Student: The target is a ferredoxin from Halanaerobiaceae: MANPEDKFPENVRGPFFVDEGCISCGLCMEKAPYNFTFTVGDKHAIVNKQPETEEEQEQCMEALKSCPVDAIGFQ

The starting binder is an antibody Fv: VH: EVQLQESGPSLVKPSQTLSLTCSVTGDSITSDQWSWIRKFPGNKLEYMGYIKLRGSARYHPSLKSRISITRDTSKNQYYLQLNSVTTEDTATYYCARNGLDYWGQGTSVTVSS VL: DIVLTQSPATLSVTPGDSVSLSCRASQSIHFVLHWYQQKSHESPRLLIKYASTLESGIPSRFSGSGSGTDFTLSINSVETEDFGMYFCQQAFSLPLTFGGGTKLEIK

In silico complex, binder last:
């Protein structure tokens, strides 16, 4: 379970976030391409847009469930 | 340009604690996450763990009971501490920026009585 | 743990030859496979990220391909500075793991 106390500062405000457990695998960007991106240099993923549609919400939830290191959270 | 340099003892006795320092220049250690990797005789590489942006660390499960990774932001250094070493800990130790794009030169450590 | 198996263990070639190095993962790692070069008495050098993305400053004779479990590093027209060890590494899952390496040596 991702820890909101460890979320990266580059996440945009909102319920989805990436925490410091991220290992830059990039799977979240495949699952929810409109909502997740890498920071400069591919150092880690962040949420760059909170979901605005039901489809984006489902994609973000799938990214959360699929993260192999459980670095994506919802609060 | 980011540069990393390992320092510490080259010989440690069994059951003692191995302590290494990585000195970083060209980047702030609070702007990135930083790793320790070791290479055993026979060319086997092992990712040991990393220190997160906020200063806590994540470790390889097999080392979790005896490893500690810490930092001193005022010195721009981070550290490896490995307790209760055995001859199986003999390796070249590397510090690296997370993502493994910049590595130190490596420091050879032998564990022997 | 995800095991990466590299083959061959040793590859002997003449400068100018083109070669391919194999890395096979014990389970799917999607595209999250990186390649490193390590020459004698040097630290590893990142060559390829995410199976196929060439790292800045790496000569274009290096390329990578594959996804899932099977990955290949290719070197077109090997140069004398290319001899050394090559390692694959997965960053899909913890613990991060490396392959056992392929030694590229002069024939």
């Amino acid at each position: 379970m991702a820890n909101p106390e460890d979320k990266f500062p580059e996440n945009v405000r909102g319920p989805f976030f990436v925490d410091e457990g991220c290992i830059s695998c990039g799977l979240c960007m495949e699952k929810a391409p409109y909502n997740f991106t890498f920071t400069v240099g591919d150092k880690h993923a962040i949420v760059n847009k909170q979901p605005e549609t039901e489809e984006e919400q489902e994609q973000c939830m799938e990214a959360l469930k699929s993260c192999p290191v459980d670095a994506i959270g919802f609060q | 340009e980011v540069q990393l340099q390992e320092s510490g003892p080259s010989l440690v006795k069994p059951s003692q604690t191995l302590s290494l320092t990585c000195s970083v220049t060209g980047d702030s250690i609070t702007s990135d996450q930083w790793s320790w990797i070791r290479k055993f005789p026979g060319n086997k590489l092992e990712y040991m763990g990393y220190i997160k942006l906020r200063g806590s660390a994540r470790y390889h499960p097999s080392l979790k009971s005896r490893i500690s990774i810490t930092r001193d932001t005022s010195k721009n250094q981070y550290y490896l501490q490995l307790n209760s070493v055995t001859t199986e800990d003999t390796a070249t130790y590397y510090c690296a920026r997370n993502g493994l794009d910049y590595w130190g030169q490596g420091t050879s450590v032998t564990v022997s009585s | 743990d995800i095991v990466l198996t590299q083959s061959p263990a040793t590859l002997s070639v003449t400068p100018g030859d083109s070669v391919s190095l194999s890395c096979r993962a014990s389970q799917s790692i999607h595209f999250v496979l990186h390649w490193y070069q390590q020459k004698s008495h040097e630290s590893p050098r990142l060559l390829i990220k995410y199976a196929s993305t060439l790292e800045s400053g790496i000569p274009s004779r290096f390329s990578g391909s594959g996804s899932g479990t099977d990955f290949t590093l290719s070197i077109n027209s090997v140069e004398t500075e290319d001899f050394g060890m090559y390692f694959c590494q997965q960053a899909f899952s913890l613990p991060l793991t490396f392959g056992g390496g392929t030694k590229l040596e002069i024939k």

How does it sit?

Tutor: The heavy chain (HC) meets target Asp6, Phe8, Glu20 and Lys43. The light chain (LC) covers the stretch from Ile23 to Leu27, plus Phe38, Asp42, Pro68 and Val69. Numbering is sequential along each chain, and residues without HC or LC are the target's. All structures and binding effects here come from prediction, not laboratory measurement.

Student: Do HC arginine 58 to histidine and LC serine 93 to isoleucine leave binding intact?

Tutor: Yes, predicted binding is essentially untouched. HC His58 gives up the arginine's hydrogen bond to the Gly21 backbone, and LC Ile93 only grazes Ile23 and Pro68. The starting design stays.

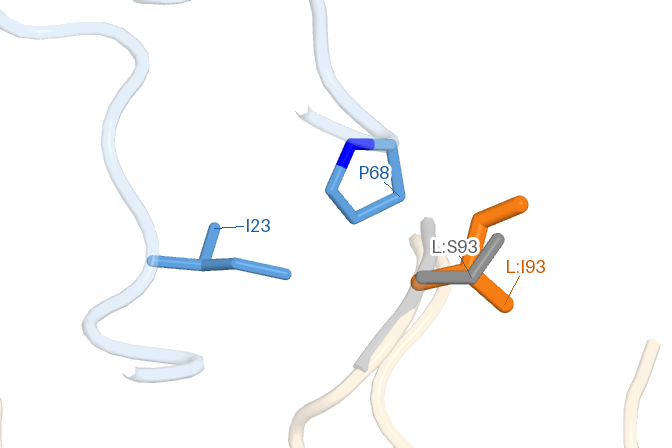
LC serine 93 to isoleucine near Ile23 and Pro68, with the old side chain gray, the new one orange and target residues blue. The close-ups each come from a single predicted structure, whose polar contacts are dashed; the description keeps to bonds found in a majority of the models.

Student: Do LC phenylalanine 92 to tyrosine and LC leucine 94 to phenylalanine make a better binder?

Tutor: No, it's predicted to be no different. LC Tyr92 keeps Pro68 but loses Leu27, and LC Phe94 merely brushes Ile23 and Val69, where leucine packs. New packing elsewhere may compensate. Neither substitution is kept.

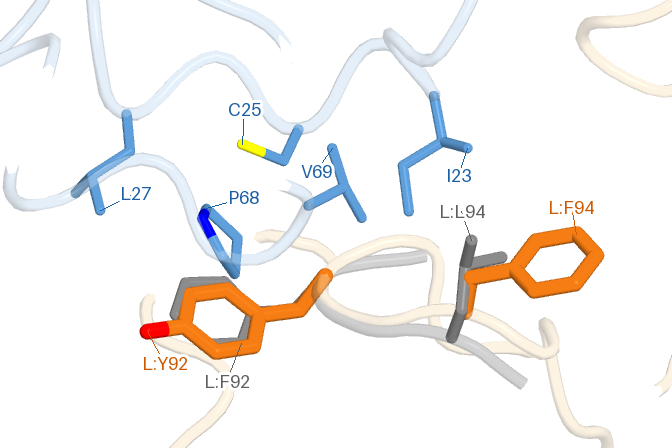
LC phenylalanine 92 to tyrosine and leucine 94 to phenylalanine, with Ile23, Leu27, Pro68 and Val69.

Student: What's the likely effect of HC aspartate 32 to tyrosine with HC arginine 54 to asparagine?

Tutor: A loss in binding is predicted, so both are dropped. The salt bridges from HC Asp32 to Lys43 and from HC Arg54 to Glu20 disappear, though the asparagine hydrogen-bonds to Asp6. Either missing charge could be responsible.

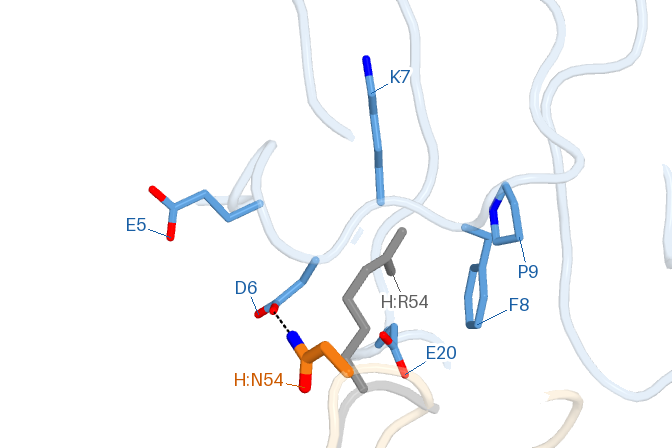
HC arginine 54 to asparagine, with Asp6, Lys7 and Glu20.

Student: Is binding impaired by HC glutamine 33 to arginine?

Tutor: Not at all; it's predicted to be enhanced. Glutamine only rests against Phe8. Arginine keeps that contact and hydrogen-bonds to the backbones of Glu20, Cys22 and Lys43, probably because its long side chain can reach several carbonyl oxygens. This becomes the best design so far.

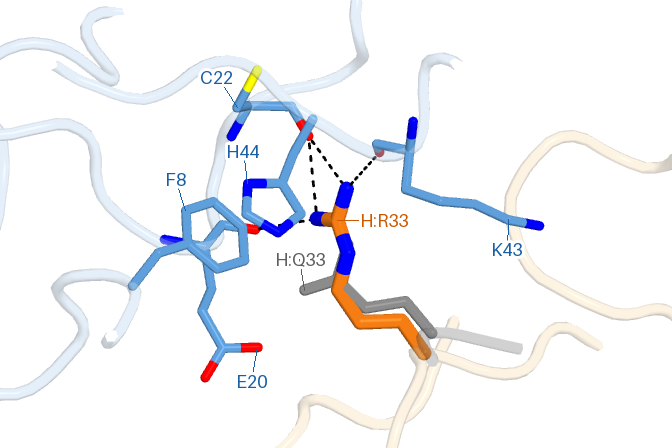
HC glutamine 33 to arginine, with Phe8, Glu20, Cys22 and Lys43.

Student: Does HC lysine 52 to glutamate leave binding intact?

Tutor: No, it impairs predicted binding. Lysine forms a salt bridge with Asp6, whereas glutamate loses it and puts a negative charge beside Glu20. Repulsion from this acidic patch is a plausible cause, and lysine stays.

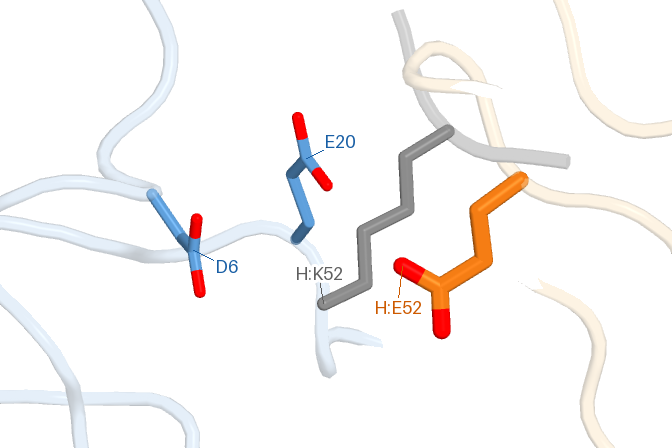
HC lysine 52 to glutamate, with Asp6 and Glu20.

Student: Do HC arginine 33 to histidine and LC leucine 94 to alanine make a better binder?

Tutor: No, a far worse one by prediction, with no reliable placement on the target. Shorter side chains could forfeit both the arginine's backbone bonds and the leucine's packing on Ile23 and Val69, but their effects can't be separated. Both are discarded.

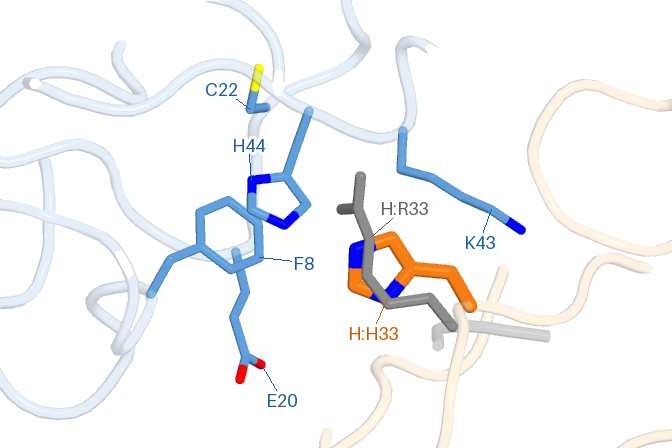
HC arginine 33 to histidine, with Phe8, Glu20, Cys22 and Lys43.

Student: What's the likely effect of HC aspartate 32 to valine?

Tutor: The model predicts weaker binding. Like the earlier tyrosine, valine lies against Lys43 but cannot form the salt bridge. This lone substitution suggests that the charge matters, so aspartate remains.

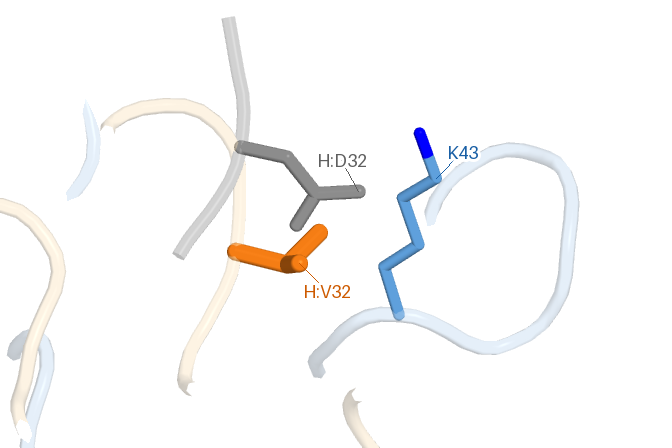
HC aspartate 32 to valine, beside Lys43.

Student: Is binding impaired by HC leucine 53 to tyrosine with LC alanine 91 to leucine?

Tutor: Yes, it's predicted to be impaired. HC Tyr53 keeps Phe8 and Glu20 and adds a hydrogen bond to His44, while LC Leu91, like alanine, hardly meets Ile23 and Cys25. LC Leu96 loses its packing on Ile23, but the contacts offer no clear explanation. Neither is kept.

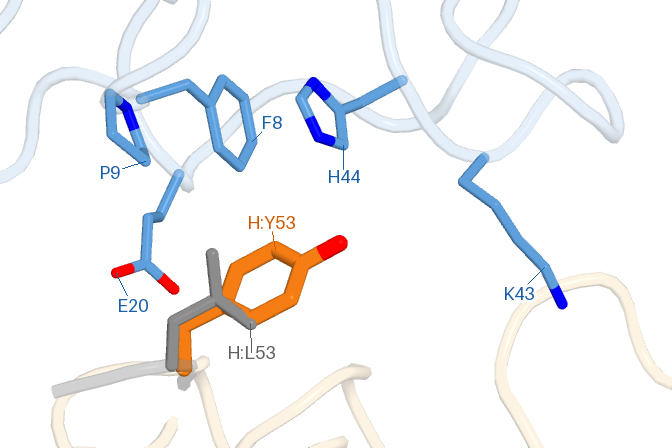
HC leucine 53 to tyrosine, with Phe8, Glu20 and His44.

Student: Does LC tyrosine 50 to leucine leave binding intact?

Tutor: No, predicted binding suffers badly, and no dependable pose emerges. Tyrosine hydrogen-bonds to the Ser24 backbone and lies against Phe38 and Asp42. Leucine has neither hydroxyl nor ring, which probably explains the loss. Tyrosine stays.

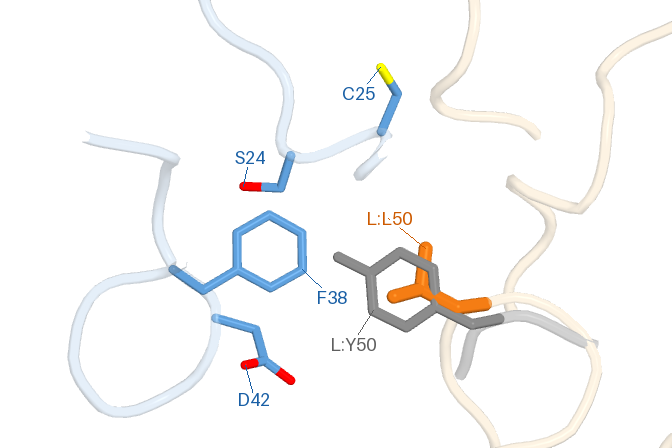
LC tyrosine 50 to leucine, with Ser24, Phe38 and Asp42.

Student: Does LC valine 32 to tyrosine make a better binder?

Tutor: No, a much worse one is predicted, again without a trustworthy pose. Valine sits against Cys25, where there may be no room for a large ring, so it stays.

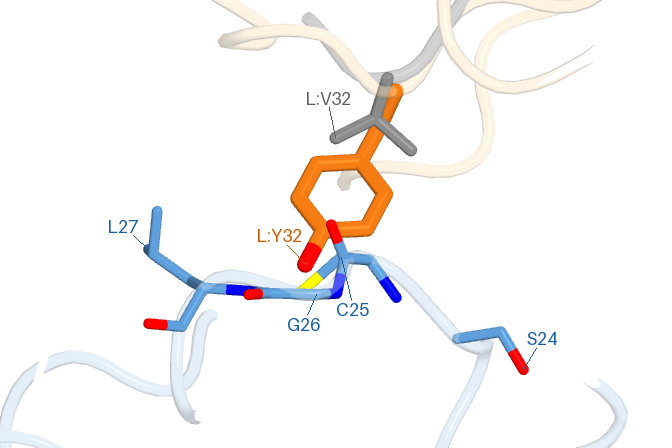
LC valine 32 to tyrosine, overlaid on the earlier design's pose, with Ser24, Cys25 and Gly26.

Student: What's the likely effect of HC glycine 99 to proline?

Tutor: A gain in binding is expected. Glycine makes no lasting contact, while proline packs against Lys43 and may stiffen the loop. Although HC Asn98 and HC Asp101 lose their bonds to Lys43, this is now the best design so far.

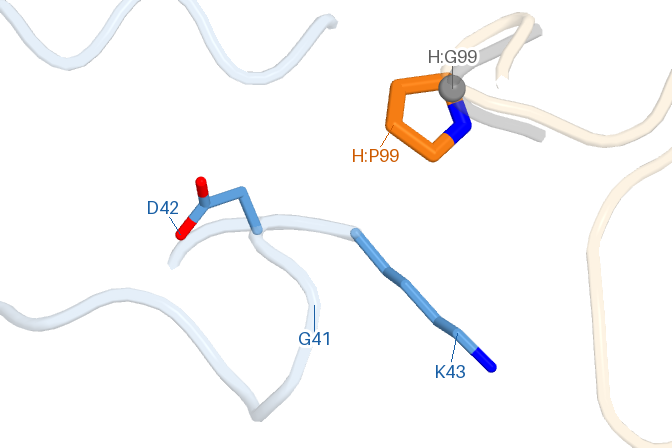
HC glycine 99 to proline, with Gly41, Asp42 and Lys43.

Student: Is binding impaired by HC tyrosine 50 to histidine with LC valine 32 to serine?

Tutor: Not at all; the prediction improves, and both carry forward. HC His50 loses the tyrosine's bond to the Glu20 backbone. LC Ser32 keeps valine's contact with Cys25 and adds a hydrogen bond to its backbone, consistent with a tight site suited to small residues. HC Arg33 also trades Phe8 and Glu20 for Ile23 and Ser24, while HC Lys52 loses its salt bridge. Neither substitution can take sole credit.

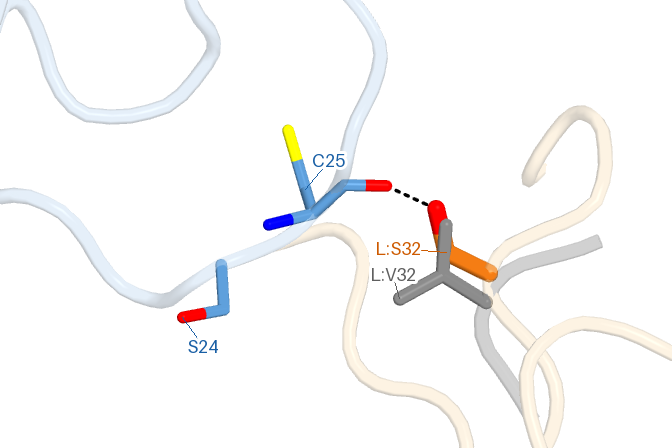
LC valine 32 to serine, with Ser24 and Cys25.

Student: Does HC arginine 33 to isoleucine leave binding intact?

Tutor: No, it's expected to impair binding. Arginine bonds to Ser24 and the backbones of Cys22 and Lys43; isoleucine only skims Phe8, Glu20 and Cys22. Taken with glutamine and histidine, this suggests a need for both reach and hydrogen-bond donors. Arginine stays.

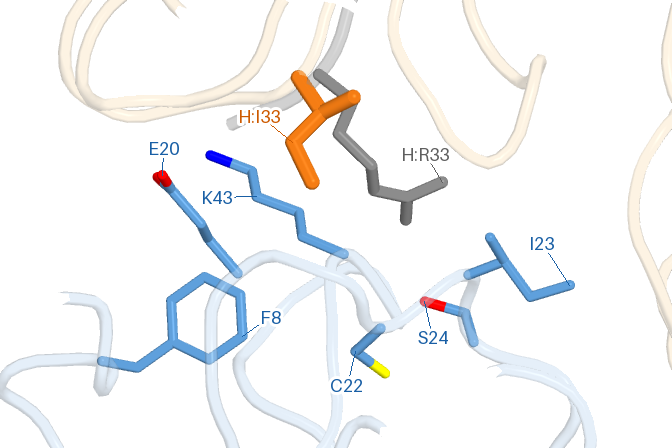
HC arginine 33 to isoleucine, with Cys22, Ile23, Ser24 and Lys43.

Student: Do LC histidine 30 to asparagine and LC phenylalanine 31 to valine make a better binder?

Tutor: No, a worse one, as modelled. LC Asn30 swaps packing on Leu27 for a hydrogen bond to Glu30, and LC Val31 loses the ring's contacts with Gly26 and Glu30. The lost packing may outweigh the new bond. Both are dropped.

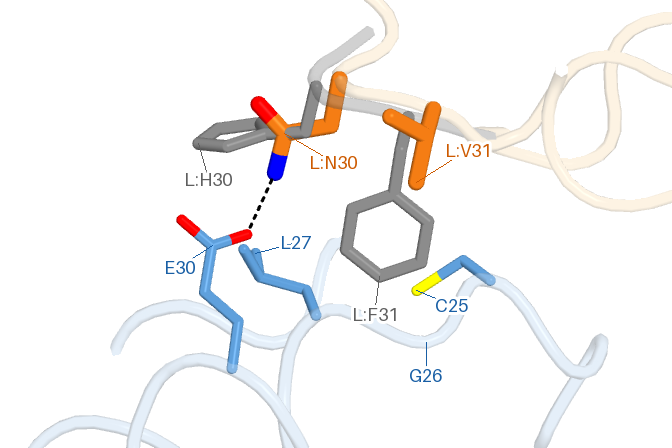
LC histidine 30 to asparagine and phenylalanine 31 to valine, with Gly26, Leu27 and Glu30.

Student: What's the likely effect of LC alanine 91 to asparagine with LC leucine 96 to glutamate?

Tutor: Stronger binding is predicted, and both are kept. LC Asn91 hydrogen-bonds to the backbones of Ile23 and Ser24, which the side chains of alanine and the earlier leucine cannot do. LC Glu96, like the leucine it replaces, only grazes Ile23. The new bonds are a plausible cause, though the pair isn't separated.

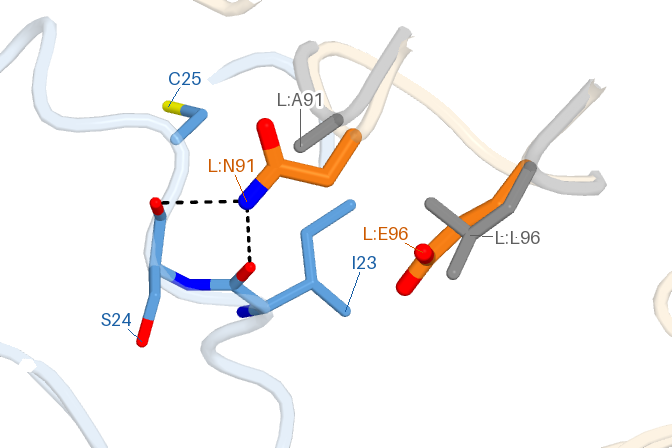
LC alanine 91 to asparagine and leucine 96 to glutamate, with Ile23, Ser24 and Cys25.

Student: Which design is best overall?

Tutor: That variant, which is predicted to bind far better than the start, with a confidently modelled interface. It carries HC Arg33, HC His50, HC Pro99, LC Ser32, LC Asn91 and LC Glu96: VH: EVQLQESGPSLVKPSQTLSLTCSVTGDSITSDRWSWIRKFPGNKLEYMGHIKLRGSARYHPSLKSRISITRDTSKNQYYLQLNSVTTEDTATYYCARNPLDYWGQGTSVTVSS VL: DIVLTQSPATLSVTPGDSVSLSCRASQSIHFSLHWYQQKSHESPRLLIKYASTLESGIPSRFSGSGSGTDFTLSINSVETEDFGMYFCQQNFSLPETFGGGTKLEIK

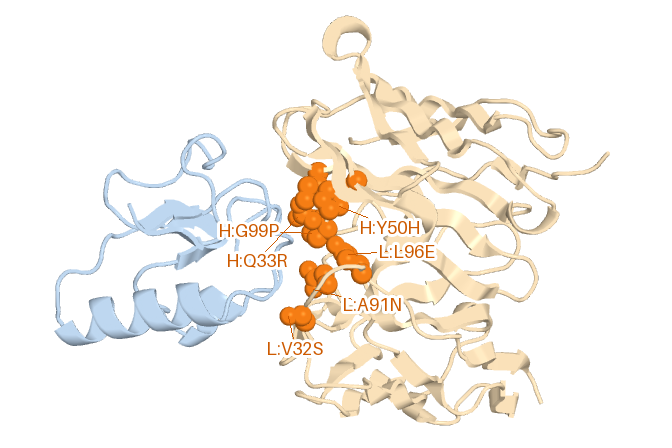
The final complex, with the target pale blue, the binder pale orange and side chains that differ from the start as orange spheres.

Student: What does this target want from a binder?

Tutor: The predictions favor hydrogen bonds to the backbone from Cys22 to Cys25, supplied by a long arginine at HC 33, tyrosine at LC 50 and, judging from paired substitutions, small polar residues at LC 32 and LC 91. They favor aspartate at HC 32 and proline at HC 99 near Asp42 and Lys43, and positive side chains at HC 52 and HC 54 facing Asp6 and Glu20. Rings at LC 30, LC 31 and LC 92, with leucine at LC 94, cover the surface around Leu27, Pro68 and Ile23.

They argue against a large ring at LC 32, a negative charge at HC 52, losing the charge at HC 32, shortening HC Arg33, and replacing LC Tyr50 with leucine.